Client: The target is a thioesterase domain-containing protein from an unclassified Halomonas, possibly just one domain of it.

Target sequence: MAVNLNINYRLAAVAGDDLEVQTRLAELGSRSARMHQEIRRVRDDKLVVDADLTFVLLDVKANRPLAIDGELRTLLEPLVLEG

Starting minibinder: SIFTSRMRLVEKNGKIKIEPIPPSYRSKAFKYFQKIQMIAVALMLLQEGKKNGDEELIEEAMELLQELLEELEELGDEDEKISVVINISDDDDN

Folding the sequences together gives this model.
């Protein structure tokens, strides 16, 4: 791991602004997905934040990760850059 | 492919709210996706408040985040829910 720079603070958004959120997948695993989000302020098209978010489905009773499959996986697969 | 959503920051009853456009989807998968995007916006607001020492913004962003996480849990079935782990800069302490 040479460098872990995860966030660029460009401009702060303020109340009253419209935001455009663009999401793509950096990785899609069997039980997790790492999503890259870019948030832009519509008013001037400035990039406000970009960030990576990872989500995991949990079995509430077992408190274990679940497989990402079915309708959710179908939605996510086209968003992966290299499929 | 890129999933693009538009969201409006509004003030209602003196509180900042995130209003997605469109307001909702019928598909459970798209509902999850939209909610995760809203959580990212709330986290952006929290980070901004922390960086600027804006305690009012920090409080409002935390309330938004809590509300969104509760709504995300409500989208899940009784047997499953989504957990979100956020990989932001090294400077994400409370």
């Amino acid at each position: 791991m040479a460098v872990n720079l995860n966030i660029n603070y460009r401009l702060a958004a303020v109340a009253g602004d419209d935001l455009e959120v663009q999401t793509r997948l950096a990785e899609l695993g069997s039980r997790s997905a790492r999503m890259h989000q870019e948030i832009r302020r519509v008013r001037d098209d400035k990039l406000v934040v970009d960030a990576d978010l990872t989500f995991v489905l949990l079995d509430v009773k077992a408190n274990r990760p679940l497989a990402i499959d079915g309708e959710l996986r179908t939605l996510l697969e086209p968003l992966v850059l290299e499929g | 492919s890129i999933f693009t959503s538009r969201m409006r920051l509004v003030e209602k009853n003196g509180k900042i709210k995130i209003e997605p456009i469109p307001p909702s989807y019928r598909s459970k998968a798209f509902k999850y996706f939209q909610k995760i995007q809203m959580i990212a916006v709330a986290l952006m607001l929290l980070q901004e408040g922390k960086k600027n020492g804006d305690e009012e913004l920090i409080e409002e962003a935390m309330e938004l985040l809590q509300e969104l996480l509760e709504e995300l849990e409500e989208l899940g079935d009784e047997d499953e829910k989504i957990s979100v782990v956020i990989n932001i800069s090294d400077d994400d302490d409370n």

Consultant: All the structures and effects here come from computation, and none from experiment.

Client: How do the swaps S1I, T4W and Q47V together alter the binder's interaction with the target?

Consultant: The predicted interaction is diminished. Ile1 and Val47 settle against the target's Pro78/Leu79 and Tyr9 respectively, while Trp4 touches the same target residues as Thr4. Farther away, the binder's Ile82 leaves the target's Phe55. No single swap can be blamed, and the starting design remains our reference.

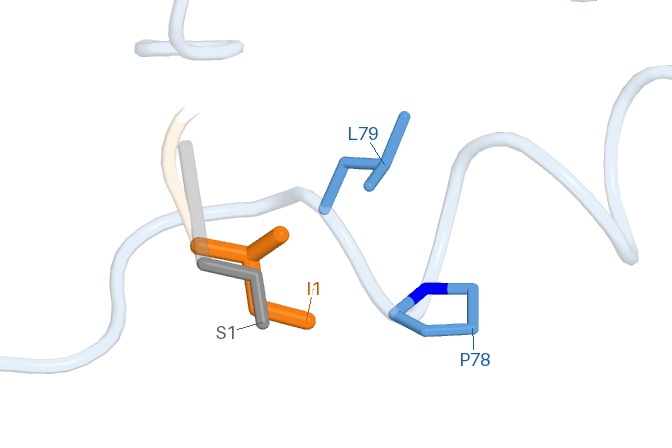
S1I beside the target's Pro78 and Leu79, with the old side chain gray, the new one orange and target residues blue. In every panel, a dashed line is a polar contact in that particular model; some don't hold up in repeat predictions, and the text doesn't count them.

Client: With S89N, does the binder become less sticky?

Consultant: No, it is predicted to be about equally sticky. Neither serine nor asparagine holds a lasting target contact at this spot on the binder's third strand. The reference stays.

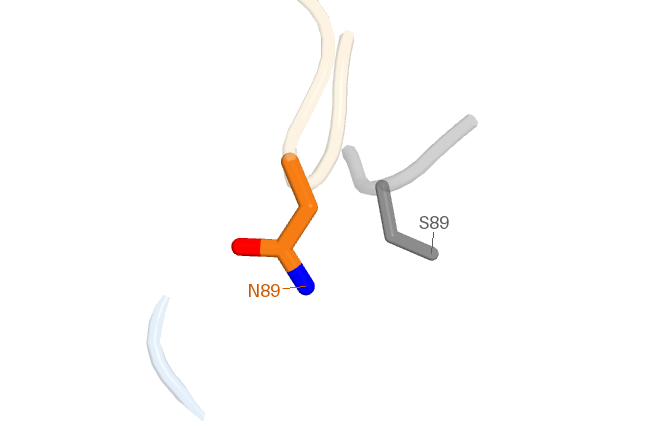
S89N, with the old binder laid onto the new pose and no target residue near enough to draw.

Client: Is the L9E, S27R, V85Q mutant expected to keep, gain or lose binding?

Consultant: It is likely to lose a great deal, and has no reliable modelled pose. In the reference, binder Leu9 rests on the target's Val14 and Leu19, Ser27 hydrogen-bonds to target Glu71, and Val85 pairs with target Thr54. Putting a charge against Leu9's greasy partners could be costly, but three sites change at once.

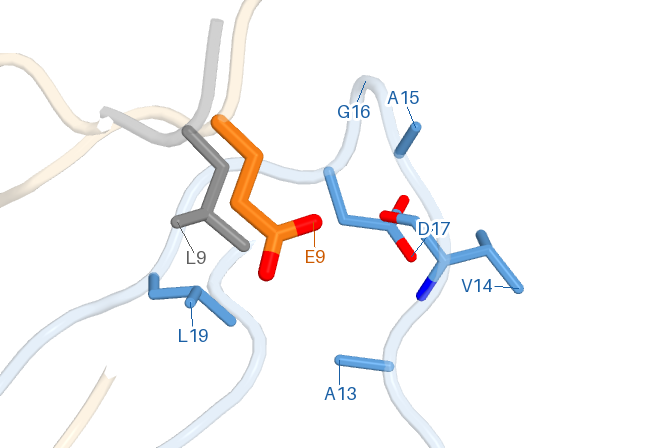
L9E with the target's stretch from Ala13 to Asp17, and Leu19.

Client: Does F33M weaken binding?

Consultant: No, it strengthens predicted binding, and becomes the reference. Phe33, on the binder's first helix, touches the target's Thr23, Met35, Leu75, Leu76 and Leu79. Methionine keeps only the first three, but the binder's Ser1, Phe3 and Gln37 gain contacts with target Pro78, Leu75 and the Val21 backbone, respectively. A slimmer, flexible side chain may let its neighbours settle closer.

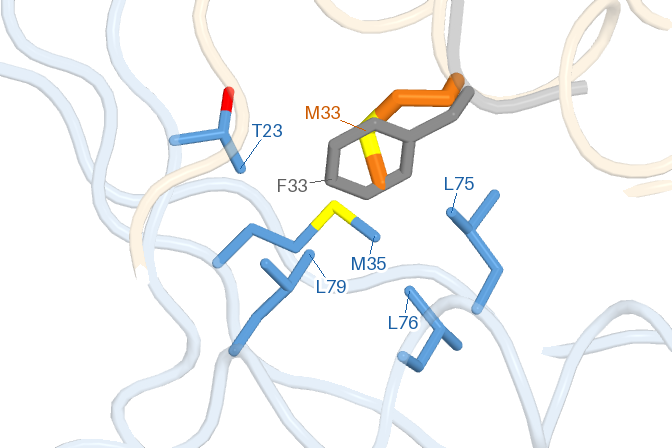
F33M among the target's Thr23, Met35, Leu75, Leu76 and Leu79.

Client: What does L57Q do to the interaction?

Consultant: It leaves the predicted interaction essentially unaltered. Leu57, on the binder's second helix, leans on the target's Arg10, and glutamine gives that up. The contact seems to matter little, and the reference stands.

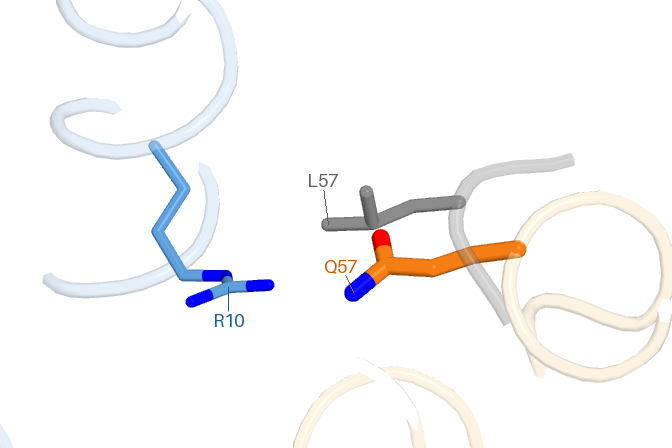
L57Q near the target's Arg10.

Client: Is the binder less sticky with R8V?

Consultant: No, about as sticky in the prediction, so the swap is not kept. Valine loses Arg8's salt bridge to the target's Asp18, but Arg6, on the same binder strand, takes it up, which may compensate.

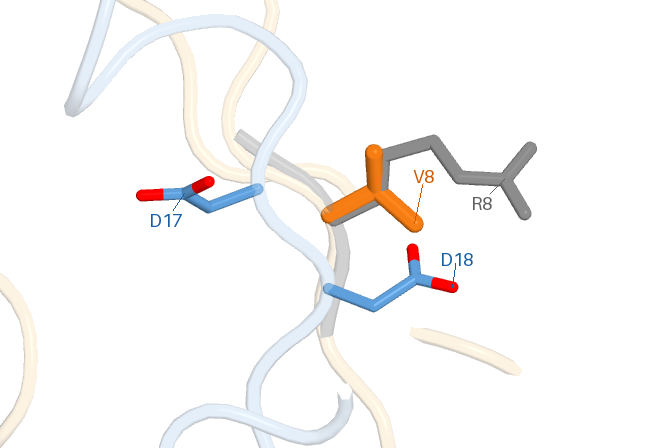
R8V beside the target's Asp17 and Asp18.

Client: Should I16V keep, gain or lose binding?

Consultant: It is likely to keep it. The shorter valine, on the binder's second strand, no longer reaches the target's Val14, apparently a dispensable contact. The reference is unchanged.

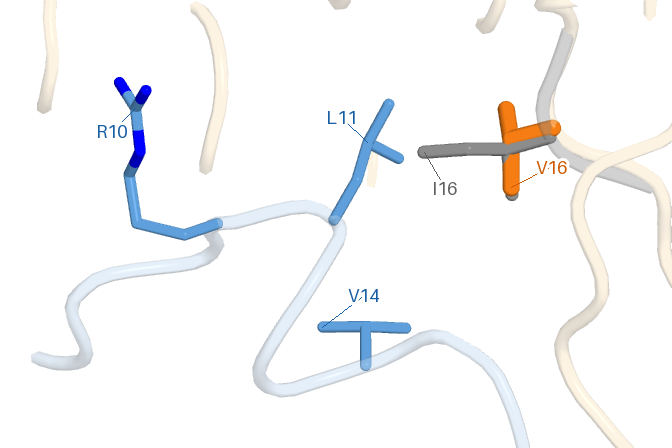
I16V with the target's Arg10, Leu11 and Val14.

Client: Do A29V, A40G and L57Y weaken binding?

Consultant: Yes, in the prediction they do. On the binder's first helix, Val29 trades the target's Glu71 and Leu72 for Leu75, and Gly40 loosens alanine's contact with target Gln37. Tyr57 merely grazes the target. Binder Phe3 also loses target Leu75, perhaps displaced by the valine, though glycine could unsettle the helix too.

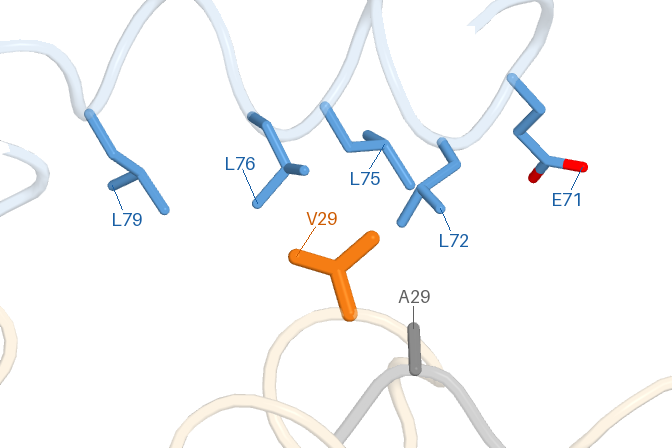
A29V with the target's Glu71, Leu72, Leu75, Leu76 and Leu79.

Client: How do S5A, E11Y and A29V alter the interaction?

Consultant: It is predicted to be greatly diminished. Ala5 retains serine's backbone bond to the target's Val21, and Tyr11 picks up target Ala15. But Val29 again meets target Leu75, and binder Phe3 now loses both Leu75 and Leu79. The repetition suggests crowding, without isolating it.

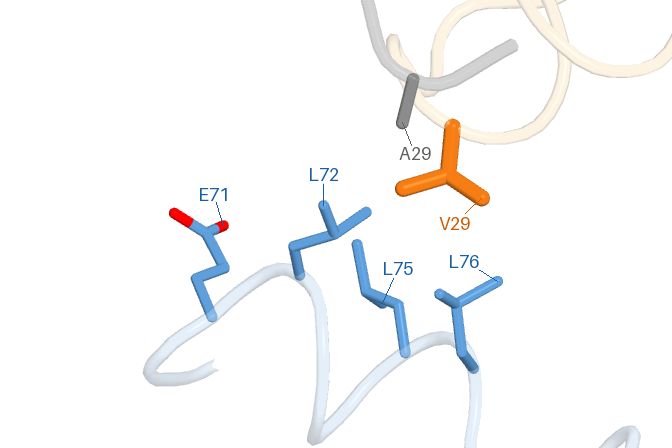
A29V beside the target's Glu71, Leu72, Leu75 and Leu76.

Client: Does K81E make the binder less sticky?

Consultant: No, its computed stickiness is about the same. On the binder's third strand, glutamate still lies against the target's Val60, though lysine's backbone bond to target Leu58 is gone. Charge seems unimportant here, and we keep the reference.

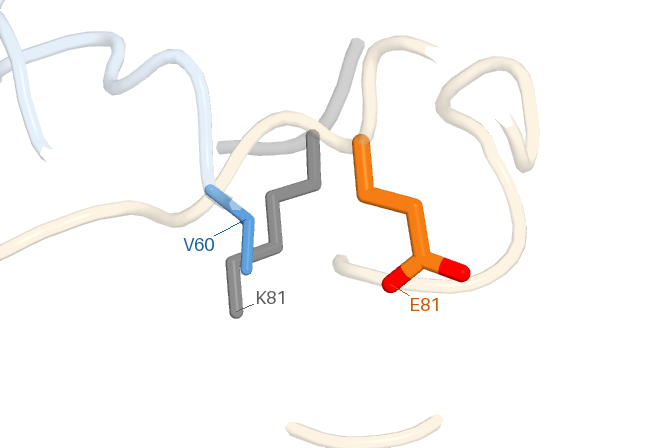
K81E by the target's Val60, with the old binder laid onto the new pose.

Client: Is F3Q expected to keep, gain or lose binding?

Consultant: It is likely to lose binding. Glutamine preserves the first strand's backbone bond to the target's Thr23 and still touches target Leu79, but loses Leu75. Binder Thr4 and Met33 each shed a contact too. A polar amide is probably a poor substitute for an aromatic ring against these leucines.

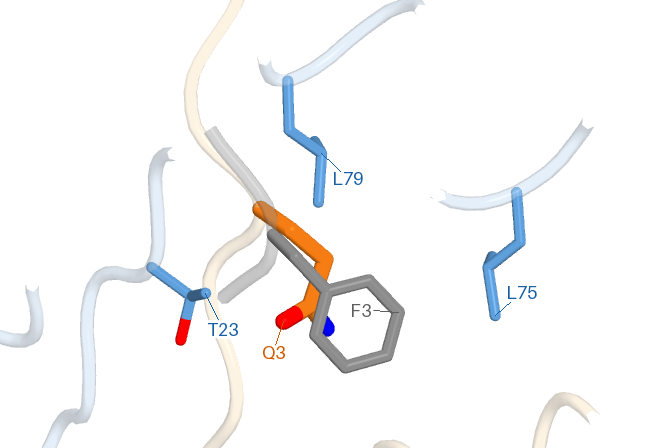
F3Q with the target's Thr23, Leu75 and Leu79.

Client: Do A29I, L45T and E60R weaken binding?

Consultant: Yes, predicted binding falls sharply. Binder positions 45 and 60 have little or no target contact before or after. Ile29 leaves the target's Glu71 and spreads over Leu72, Leu75 and Leu76, while binder Phe3 loses Leu75 and Leu79. That echoes Val29, although the other swaps could affect the binder's fold.

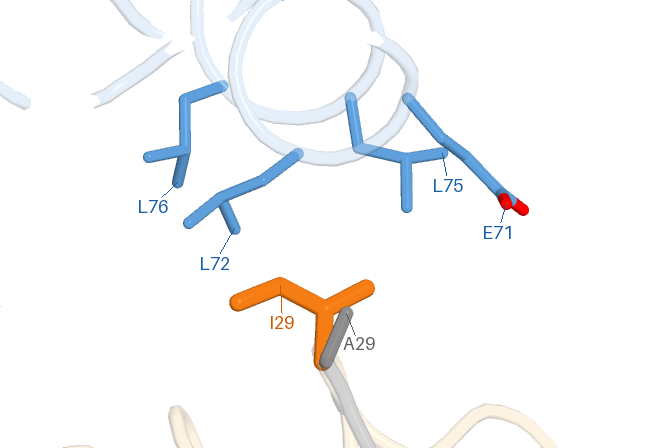
A29I against the target's Glu71, Leu72, Leu75 and Leu76.

Client: What do I36F, V85D and S89N do to the interaction?

Consultant: The predicted interaction is enhanced, and this mutant becomes the reference. Phe36, on the first helix, keeps isoleucine's contacts with the target's Met35 and Phe55, reaches Leu53, and adds a backbone hydrogen bond to target Gln37. Asp85 preserves the backbone pairing with target Thr54, and Asn89 still has no steady partner. The larger ring plausibly fills this hydrophobic patch better, but its effect is not separated from the others.

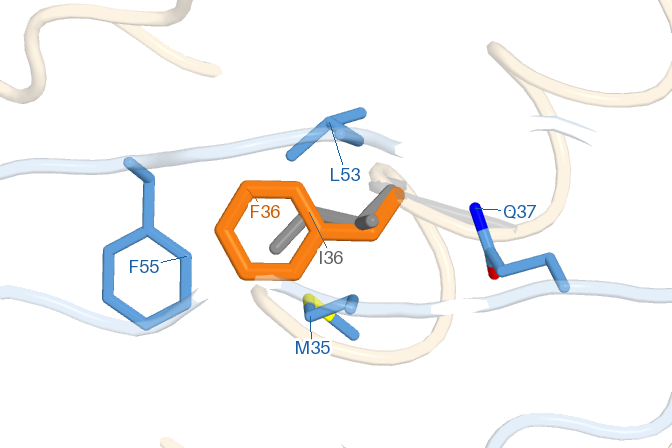
I36F among the target's Met35, Gln37, Leu53 and Phe55.

Client: With V10P, L57F and V84A, is the binder less sticky?

Consultant: Yes, it is predicted to be much less sticky, and the pose moves. Ala84 gives up valine's contact with the target's Leu53. Pro10, like valine, only brushes target Ala15, and position 57 stays out of contact. The lost packing could matter, as could proline, which lacks a backbone NH, disrupting the first strand.

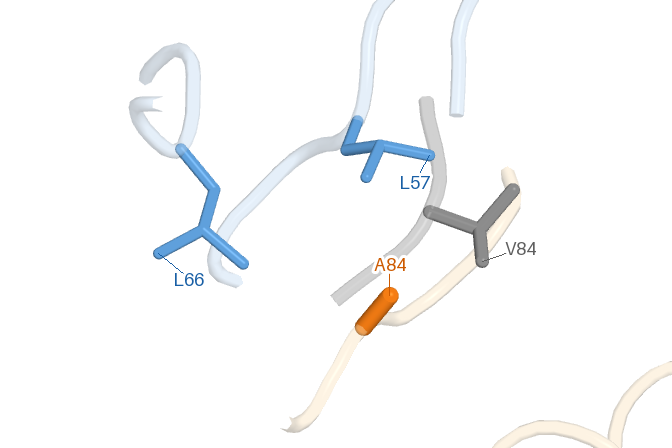
V84A with the target's Leu57 and Leu66, the old binder laid onto the new pose.

Client: Would I16M, A29S and Q37M keep, gain or lose binding?

Consultant: They are likely to lose binding. Met16 shifts from the target's Val14 to Ala15, and Ser29 keeps alanine's contacts while adding a hydrogen bond to the backbone of target Leu72. Met37 still touches target Val21 but cannot make glutamine's hydrogen bonds to that residue's backbone and to Thr23. Those bonds are a plausible cause, though not an isolated one.

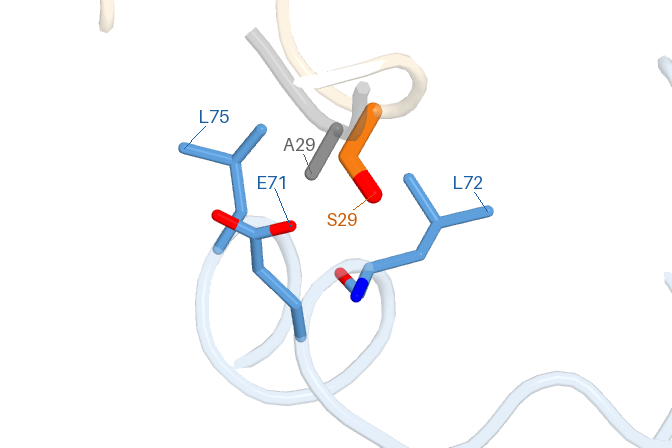
A29S beside the target's Glu71, Leu72 and Leu75.

Client: Does E48Q weaken binding?

Consultant: No, predicted binding looks unaffected, so the reference stays. Glu48, on the first helix, has no stable partner, whereas glutamine touches the target's Ala12 and bonds to the Ala13 backbone. Salt bridges from binder Arg6 to target Asp18 and binder Asp54 to target Arg10 disappear, perhaps cancelling the gain.

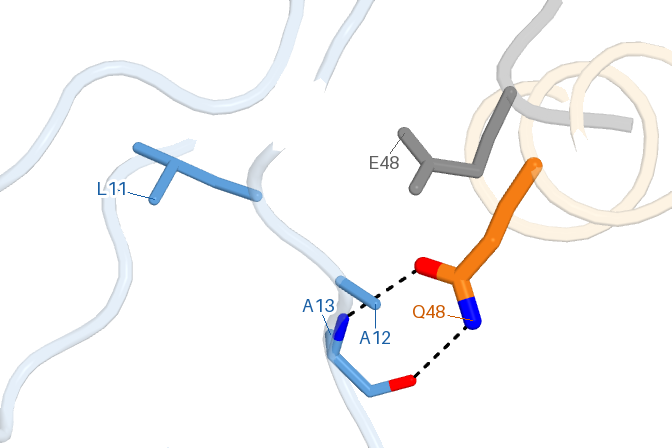
E48Q near the target's Leu11, Ala12 and Ala13.

Client: How do V10A, F36E and E78R alter the interaction?

Consultant: The modelled interaction is diminished. Binder positions 10 and 78 lose only glancing contacts. Glu36 still meets the target's Met35 and Phe55, but both it and binder Val84 lose target Leu53. A carboxylate in that hydrophobic patch is the likeliest culprit.

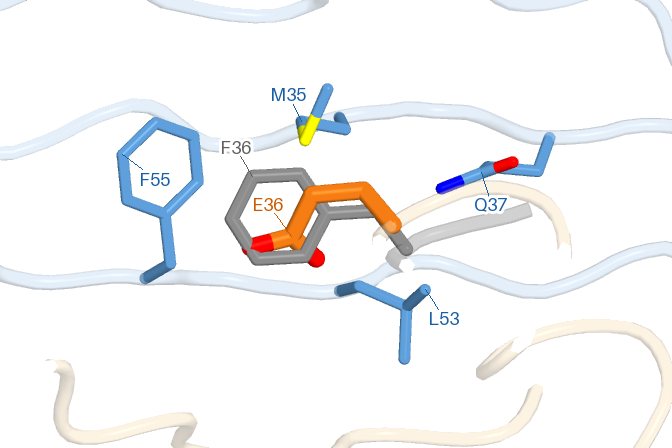
F36E with the target's Met35, Gln37, Leu53 and Phe55.

Client: Do Q37L, K81F and I82Q make the binder less sticky?

Consultant: Yes, far less in the prediction, with no dependable pose. Leucine cannot supply binder Gln37's side-chain hydrogen bonds, and Gln82 puts a polar group where isoleucine meets the target's Leu57. Phe81 replaces a lysine lying against target Val60. Their shares of the loss are unknown.

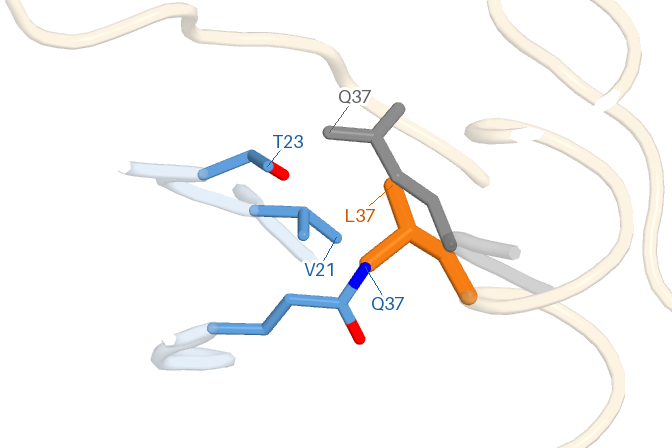
Q37L with the target's Val21, Thr23 and Gln37.

Client: Is the R8N, I82V, V84L mutant expected to keep, gain or lose binding?

Consultant: It is likely to gain binding, and becomes the reference. Asn8 drops the salt bridge to the target's Asp18, and Val82 loosens the contact with target Leu57. Leu84 reaches target Phe55, where valine touched Leu53, and binder Asn89 now pairs through its backbone with target Asp50. The third strand may sit better overall, but no swap earns the credit alone.

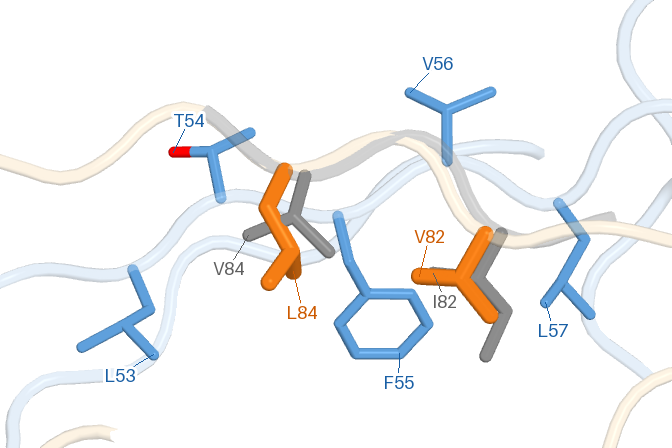
V84L and I82V along the target's strand from Leu53 to Leu57.

Client: Which design is best overall?

Consultant: That last mutant, which carries R8N, F33M, I36F, I82V, V84L, V85D and S89N. It is predicted to bind far better than the start, with a confidently modelled interface.

Final sequence: SIFTSRMNLVEKNGKIKIEPIPPSYRSKAFKYMQKFQMIAVALMLLQEGKKNGDEELIEEAMELLQELLEELEELGDEDEKVSLDININDDDDN

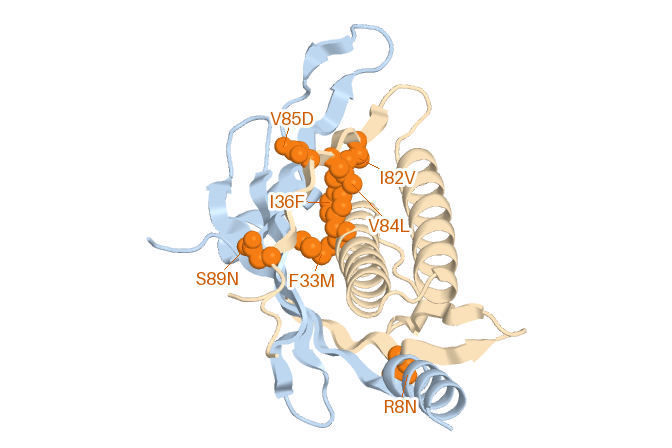
The final complex, with the target pale blue, the binder pale orange and side chains that differ from the start as orange spheres.

Client: What does this target want from a binder?

Consultant: The predictions favor two strands pairing with the target through their backbones, and a helix covering its hydrophobic surface. Binder residues 3 to 9 run along target Gly16 to Thr23, and residues 79 to 89 along Asp50 to Val60.

For side chains, the clearest preferences are Phe3 against the target's Leu75 and Leu79, and a flexible Met33 against its Thr23, Met35 and Leu75. Combined swaps suggest, less firmly, an aromatic at 36 and leucine at 84 against target Phe55, hydrophobic residues at 9 and 82, glutamine at 37 for its hydrogen bonds, and alanine at 29. Positions 8, 16, 48, 57, 81 and 89 each tolerate the single swap tried.

The predictions argue against a polar residue at 3 and, more tentatively, against charges at 9 or 36, branched bulk at 29, and proline in the first strand. Extra contacts help little when they cost the binder better ones nearby.